User: The site on this Rhodococcus DUF222 domain-containing protein mixes leucine, isoleucine and valine side chains with charged and polar ones. How does a 72-residue minibinder cover the greasy surface without burying polar groups that then lack partners?

Target: MFDTGVVDRGIHETACCLVDTESDVGLVELMTDLHRSESVVAERKLAVIAELFVRRTAEIESDGAWTSTAHEVVEAEIGAALTMGRAAAGRLIGLGMSLRTRLPATREAMARGDLDMYRVRLIEDATANVTDDCIGEVERQLLEQVLAPPRAGGTD

Starting binder: SKLSKEEMLKRKKKGLKALREGKKLTPEEEEEMDEAIEEFMENPDEYFDFDDEELFIFGTVLEILYKMYKKQ

The two are predicted to dock like this:
Amino acid sequence: MFDTGVVDRGIHETACCLVDTESDVGLVELMTDLHRSESVVAERKLAVIAELFVRRTAEIESDGAWTSTAHEVVEAEIGAALTMGRAAAGRLIGLGMSLRTRLPATREAMARGDLDMYRVRLIEDATANVTDDCIGEVERQLLEQVLAPPRAGGTD
Amino acid sequence: SKLSKEEMLKRKKKGLKALREGKKLTPEEEEEMDEAIEEFMENPDEYFDFDDEELFIFGTVLEILYKMYKKQ
């Protein structure tokens, strides 16, 4: 759980101290909590990006004077705000929109911290060519396997 | 028998197209698809340089799609 009231510097120094004195089991638990927190924050960031894209699309459709697409506009805004290149910004737009529209269960799992960015990207890539009428059932069955607890014995 | 990487990808693309369009493969094409799915699931490393998570996710999607095709 983030303590959003703590100054960024103070959080960093506290985390460093905990790492130095933590038991091996405690390090695994901390790593797991941080990994989950990364996923939760990443989902929120992608949702914000997707909402911006939706708003810019609506503005462009209602105002015929625009010479840029919603992708071009949002890529520029993201690039400036997050100091990233156009290709990277475009990837975030695409992923955010996939989670918003085609992969809602994947988005919810990411929001809970149950799927990290890496696995979410893989799911989006693997389902990119699935049609809209099939994607819901594909997602449902896929997540049953991906989110299942590990089996005893491992590699069966 | 063992399939080349190019043939595996060709069969995957053909099967996905048939599912998307709601069309039947010929009996020969279905056998080719069955063979490709079995071969990939048993020997994934021979076709792609995937890590374990990539293999799991992509393989699972392929299996789901083909099962859905068989039910249409």

Advisor: It starts by laying its third helix along the target's helices, with further contacts from its first helix and a loop. All structures here are computed rather than measured, and each change in binding reflects how a prediction model rates that variant's interface.

User: What happens with binder Ile57 to Leu?

Advisor: Ile57, in the third helix, rests against the target's Leu122 and Ile123. Predicted affinity falls, and the starting binder remains the parent sequence. The design has no reliable placement on the target, so its contacts are unknown. Leucine is just as greasy but branches farther from the backbone, which suggests that shape matters here.

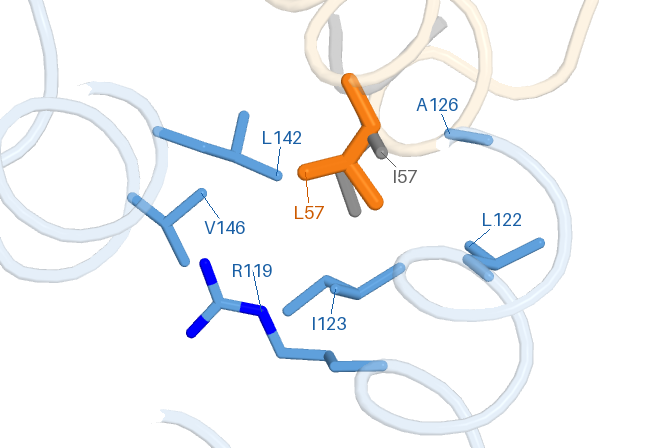
Ile57 to Leu near target Leu122 and Ile123, with the old side chain gray, the new one orange and target residues blue. Here and below, any dashes link polar atoms that lie close in one sampled model; the description keeps to bonds found in a majority of the models.

User: How about Glu54 to Gln, Ile57 to Glu and Phe58 to Lys together?

Advisor: In this stretch of the third helix, Glu54 touches the target's Leu122, Ile57 meets Leu122 and Ile123, and Phe58 covers Asp125 and Ala126. The modelled interaction gets much weaker, and the design is dropped. No dependable binding arrangement emerges. Replacing two hydrophobic side chains with charged ones probably spoils the packing, though the blame cannot be assigned to one substitution.

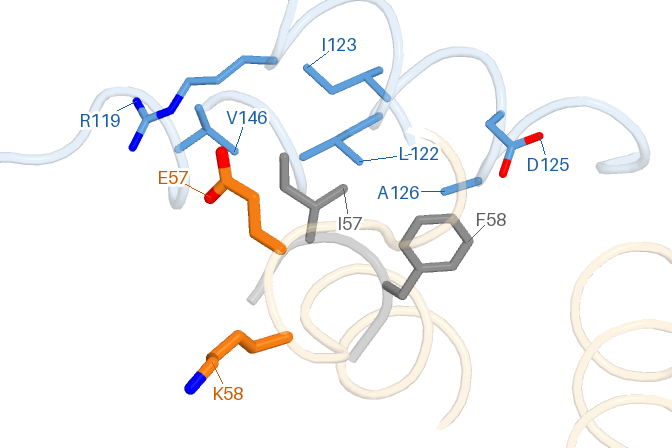
Ile57 to Glu and Phe58 to Lys, with target Leu122, Ile123, Asp125 and Ala126.

User: And Thr60 to Ile?

Advisor: Binder Thr60 lies one turn along from Ile57, against the target's Leu142 and Gln145. This design is expected to be a weaker binder, so threonine stays. The model cannot place it with confidence. Extra bulk may be awkward in this sequence, but there are no contacts to confirm that.

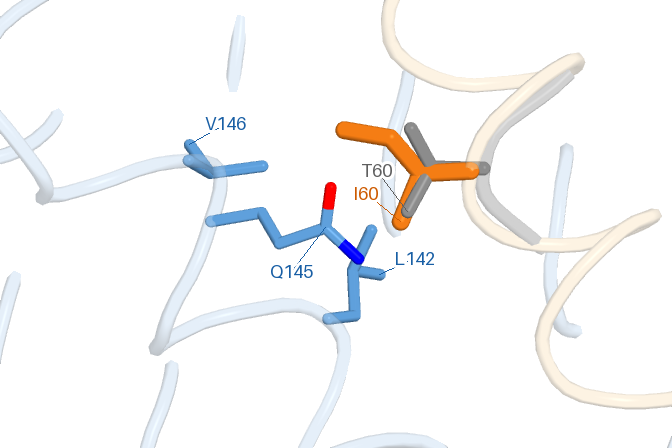
Thr60 to Ile beside target Leu142, Gln145 and Val146.

User: What about Asp51 to Ser with Phe58 to Met?

Advisor: Asp51, in the loop before the binder's third helix, hydrogen-bonds to the target's Tyr118, while Phe58 lies over Asp125 and Ala126. Predicted affinity is lower, and neither substitution is kept. The docking is uncertain. Serine has less reach than aspartate and methionine lacks a flat ring, so either could contribute.

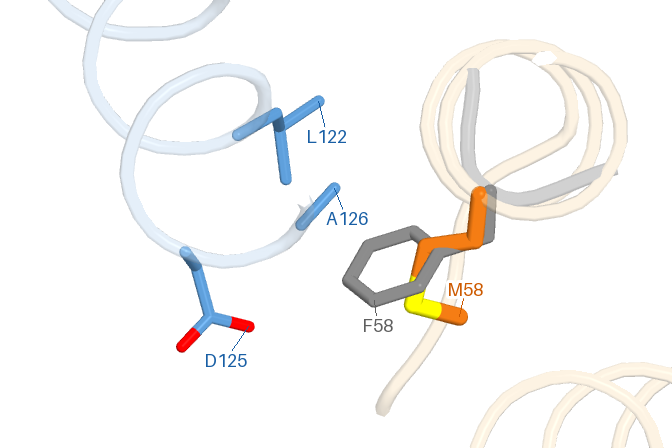
Phe58 to Met near target Leu122, Asp125 and Ala126.

User: What does Asp51 to His do alone?

Advisor: It replaces that same binder partner of the target's Tyr118. The design is inferior by the score and is set aside, again without a trustworthy position on the target. Both designs that remove Asp51 fare worse, so its carboxylate, a good acceptor for a tyrosine hydroxyl, may help anchor the loop.

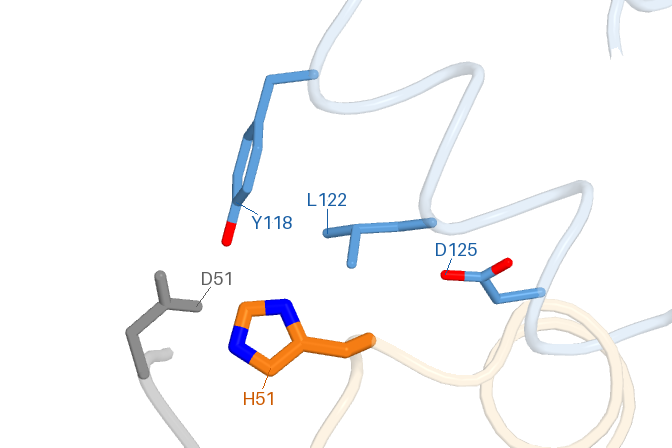
Asp51 to His, with the variant laid onto the earlier design's pose near target Tyr118.

User: What comes of Arg20 to Ser with Glu38 to Lys?

Advisor: Arg20, in the binder's first helix, hydrogen-bonds to the backbone of the target's Asn129 and touches both that residue and Thr131. Glu38, in the second helix, makes no lasting contact. Predicted affinity rises, and this design becomes the parent sequence.

Ser20 keeps the hydrogen bond and the Asn129 contact but leaves Thr131, while binder Met68 loses touch with target Val138. Lys38 stays off the interface. A small side chain may suit this target loop, or the charge reversal may help indirectly, but the two effects are not separated.

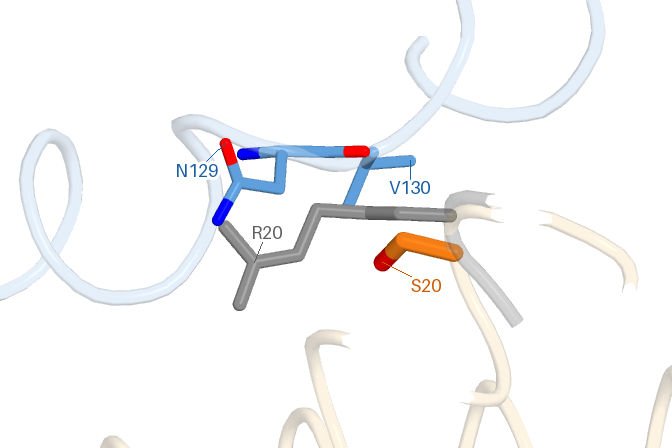
Arg20 to Ser near target Asn129 and Val130, with the old binder laid onto the new pose.

User: From that parent sequence, what about Ile57 to Gln?

Advisor: The isoleucine being replaced nestles against the target's Leu122 and Ile123. Predicted affinity falls sharply, so Ile57 is retained. The model finds no convincing way to seat this design. An amide pressed against hydrocarbon would give up water without gaining hydrogen bonds, a likely reason for so large a loss from one substitution.

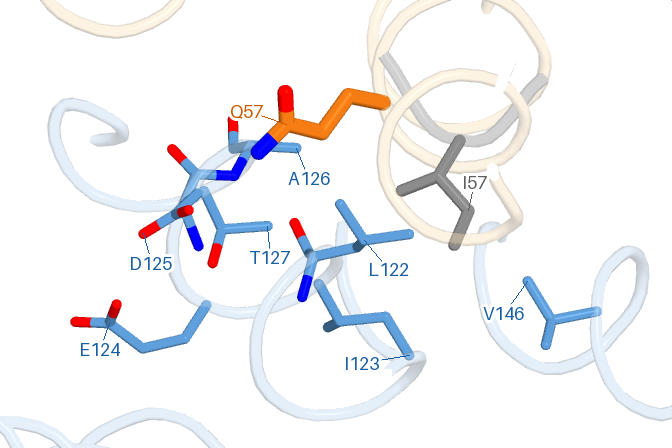
Ile57 to Gln, with the variant laid onto the earlier design's pose near target Leu122 and Ile123.

User: And Leu16 to Val?

Advisor: Leu16, in the binder's first helix, only grazes the target's Ala126. Predicted affinity is essentially unchanged, and the parent sequence stands.

Val16 meets the target's Asn129 and Val130, and binder Lys13 gains a salt bridge to Asp125 and a backbone hydrogen bond with Asn129. Binder Ser20 shifts its packing from Asn129 to Val130, while binder Glu53 and Leu65 lose contact with Tyr118 and Val130, respectively. The gains and losses appear to cancel.

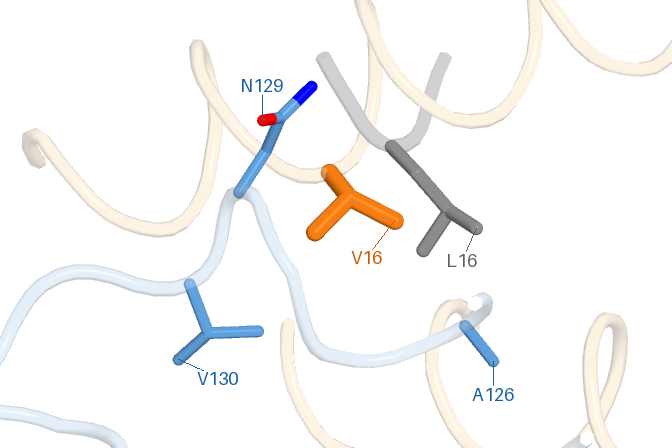
Leu16 to Val beside target Ala126, Asn129 and Val130.

User: How does Thr60 to Val fare?

Advisor: Binder Thr60 sits against the target's Leu142 and Gln145. The modelled interaction holds steady, and the substitution is not adopted. Val60 touches the same pair, and binder Met68 regains target Val138. Valine has nearly threonine's shape, so the hydroxyl seems dispensable.

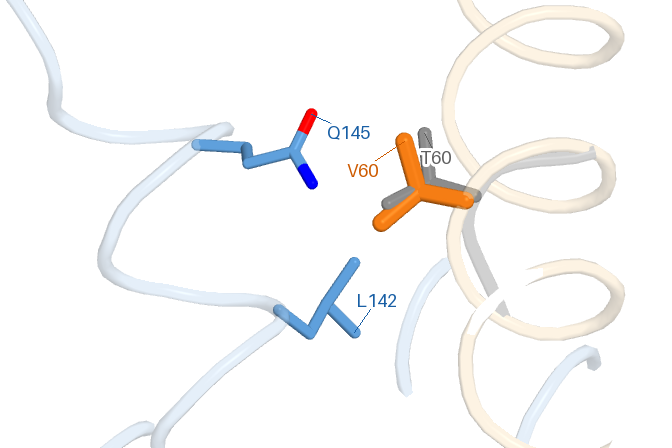
Thr60 to Val with target Leu142 and Gln145.

User: What about combining Glu53 to Gln, Phe58 to His and Thr60 to Ile?

Advisor: In the parent sequence, Glu53 touches the target's Tyr118 and forms a salt bridge with Arg119. Phe58 covers Asp125 and Ala126, and Thr60 meets Leu142 and Gln145. The design is about level by the score and is not carried forward.

Gln53 merely brushes Tyr118, Arg119 and Leu122. His58 hydrogen-bonds to Asp125 while still covering Ala126, and Ile60 keeps threonine's partners. Binder Phe56 loses target Gln145 and Val146, and binder Glu54 comes near the like-charged Asp125. The new hydrogen bond may offset these costs. Ile60 is tolerated here, so its earlier penalty seems to depend on context.

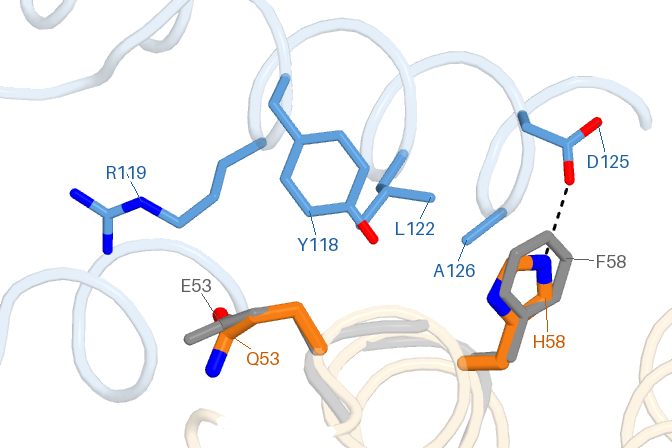
Phe58 to His and Glu53 to Gln, with target Tyr118, Arg119, Asp125 and Ala126.

User: What if Glu53 goes to Asp and Ile57 to Val?

Advisor: Binder Glu53 engages the target's Tyr118 and Arg119, and Ile57 contacts Leu122 and Ile123. The modelled interaction gets weaker, leaving the parent sequence in place. Both new residues keep those partners, salt bridge included, so the contacts do not explain the drop. Each side chain is one carbon smaller, which might loosen the fit.

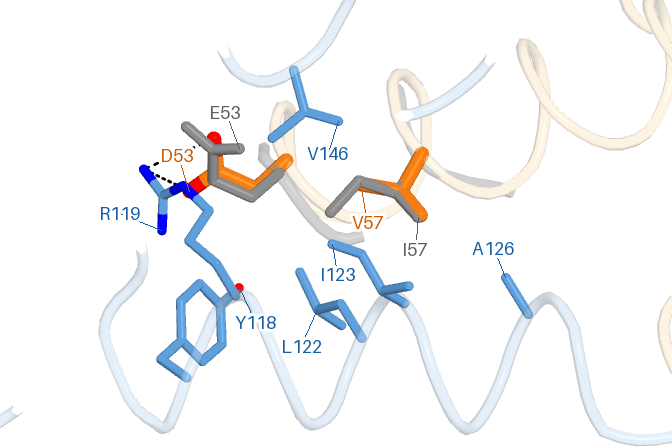
Ile57 to Val and Glu53 to Asp near target Tyr118, Arg119, Leu122 and Ile123.

User: And Leu16 to Ile, Phe50 to Tyr and Glu53 to Gln?

Advisor: Binder Leu16 skims the target's Ala126, Phe50 in the second helix has no persistent target partner, and Glu53 has its Tyr118 contact and Arg119 salt bridge. Predicted affinity is much higher, and all three substitutions enter the parent sequence.

Ile16 still only skims Ala126, Tyr50 gains no regular partner, and Gln53 rests against Arg119 without a salt bridge. These contacts do not account for the gain. Gln53 also appears in the earlier design that comes out level, so it cannot simply take the credit.

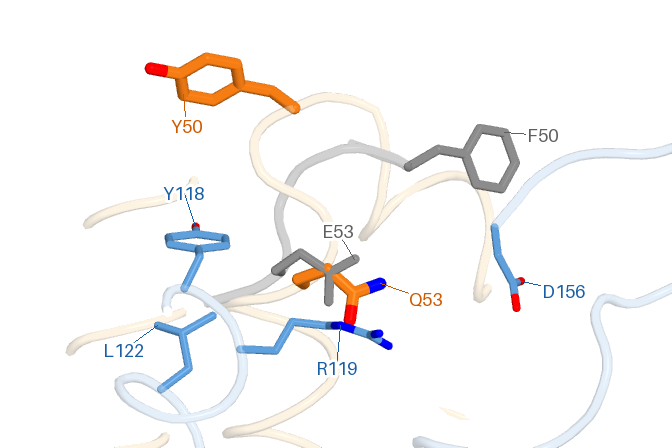
Glu53 to Gln and Phe50 to Tyr, with target Tyr118, Arg119, Leu122 and Asp156.

User: What does Pro44 to Ile do to that parent sequence?

Advisor: Pro44 sits in the binder's second helix without a consistent target contact. The design is expected to be a stronger binder and becomes the new parent sequence. Ile44 only lightly touches the target's Arg151, but binder Phe48 now lies against Pro150 and Arg151. Proline restricts the backbone and lacks an amide hydrogen, so removing it may let this segment settle toward the target loop.

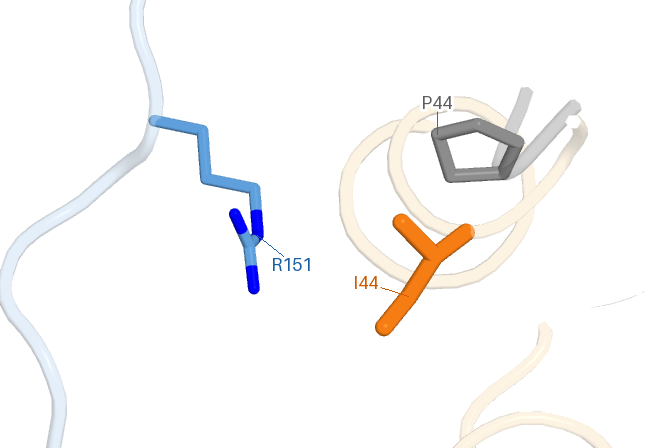
Pro44 to Ile beside target Arg151.

User: What about Met41 to Glu?

Advisor: Met41, also in the binder's second helix, lies off the interface. Predicted affinity stays about the same, and methionine remains. Glu41 likewise finds no partner, although binder Phe48 loses target Pro150. The position probably tolerates a charge because it is away from the target.

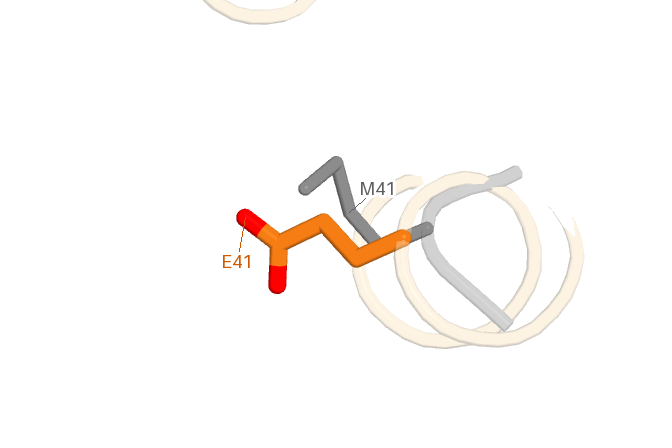
Met41 to Glu, with no target residue close enough to be drawn.

User: How about Glu54 to Asp, Ile57 to Val and Lys67 to Ile?

Advisor: Along the binder's third helix, Glu54 touches the target's Leu122, Ile57 now meets Arg119, Leu122 and Ile123, and Lys67 just reaches Gln141. The modelled interaction is comparable, so the parent sequence is unchanged.

Asp54 keeps Leu122, Val57 trades Arg119 for Leu142, and Ile67 sits clear of the target. Binder Ser20 gains a hydrogen bond to the Asn129 backbone, while Gln53 loses Arg119. Valine shares isoleucine's branching next to the backbone, which may make it acceptable in some sequences.

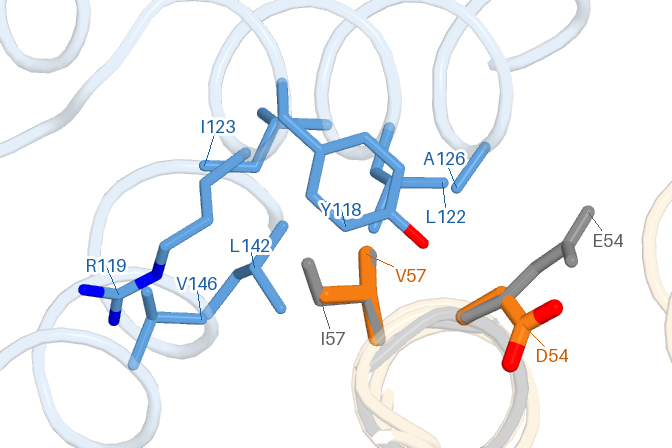
Ile57 to Val and Glu54 to Asp near target Arg119, Leu122, Ile123 and Leu142.

User: And Phe48 to Ser?

Advisor: The ring of binder Phe48 leans on the target's Pro150 and Arg151. Predicted affinity hardly moves, and phenylalanine is kept. Ser48 loses both contacts, which suggests that they contribute little and are not the main reason Pro44 to Ile helps.

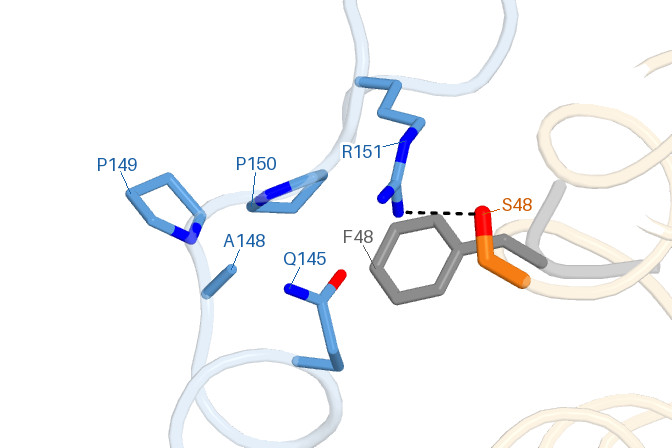
Phe48 to Ser near target Pro150 and Arg151.

User: Which design is best overall?

Advisor: It carries Leu16 to Ile, Arg20 to Ser, Glu38 to Lys, Pro44 to Ile, Phe50 to Tyr and Glu53 to Gln. Its predicted affinity is far higher than the starting binder's, and its interface is modelled with confidence.

Final binder: SKLSKEEMLKRKKKGIKALSEGKKLTPEEEEEMDEAIKEFMENIDEYFDYDDQELFIFGTVLEILYKMYKKQ

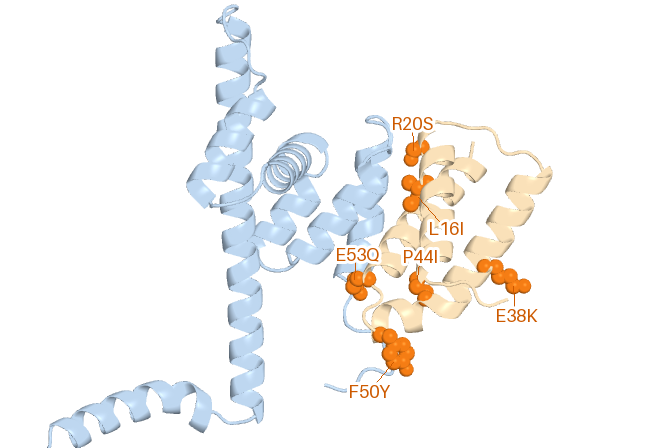
The whole final complex, with the target pale blue, the binder pale orange and side chains that differ from the start as orange spheres.

User: So what does this target want from a binder?

Advisor: The predictions favor a largely hydrophobic face on the binder's third helix. Ile57 suits the target's Leu122 and Ile123, with valine tolerated in one combination. Phe58 covers Asp125 and Ala126, where histidine is also tolerated in one combination, and threonine or valine at binder position 60 fits Leu142 and Gln145.

Binder Phe56, Val61, Ile64, Leu65 and Met68 extend that face across target residues including Val130, Cys134, Val138, Leu142 and Val146, though none is varied here.

Around the edges, the predictions favor keeping binder Asp51 and placing isoleucine instead of proline at 44. Ser20 by the target's Asn129 and neutral Gln53 by Arg119 belong to improved combinations. Binder Asp45 forms a salt bridge with target Arg151 in the final model, but its value is untested.

The predictions disfavor leucine and, above all, polar or charged side chains at binder position 57. They also caution against valuing contacts for their own sake, since Phe48's packing can be lost with little effect and the much improved design with Gln53 gives up a salt bridge.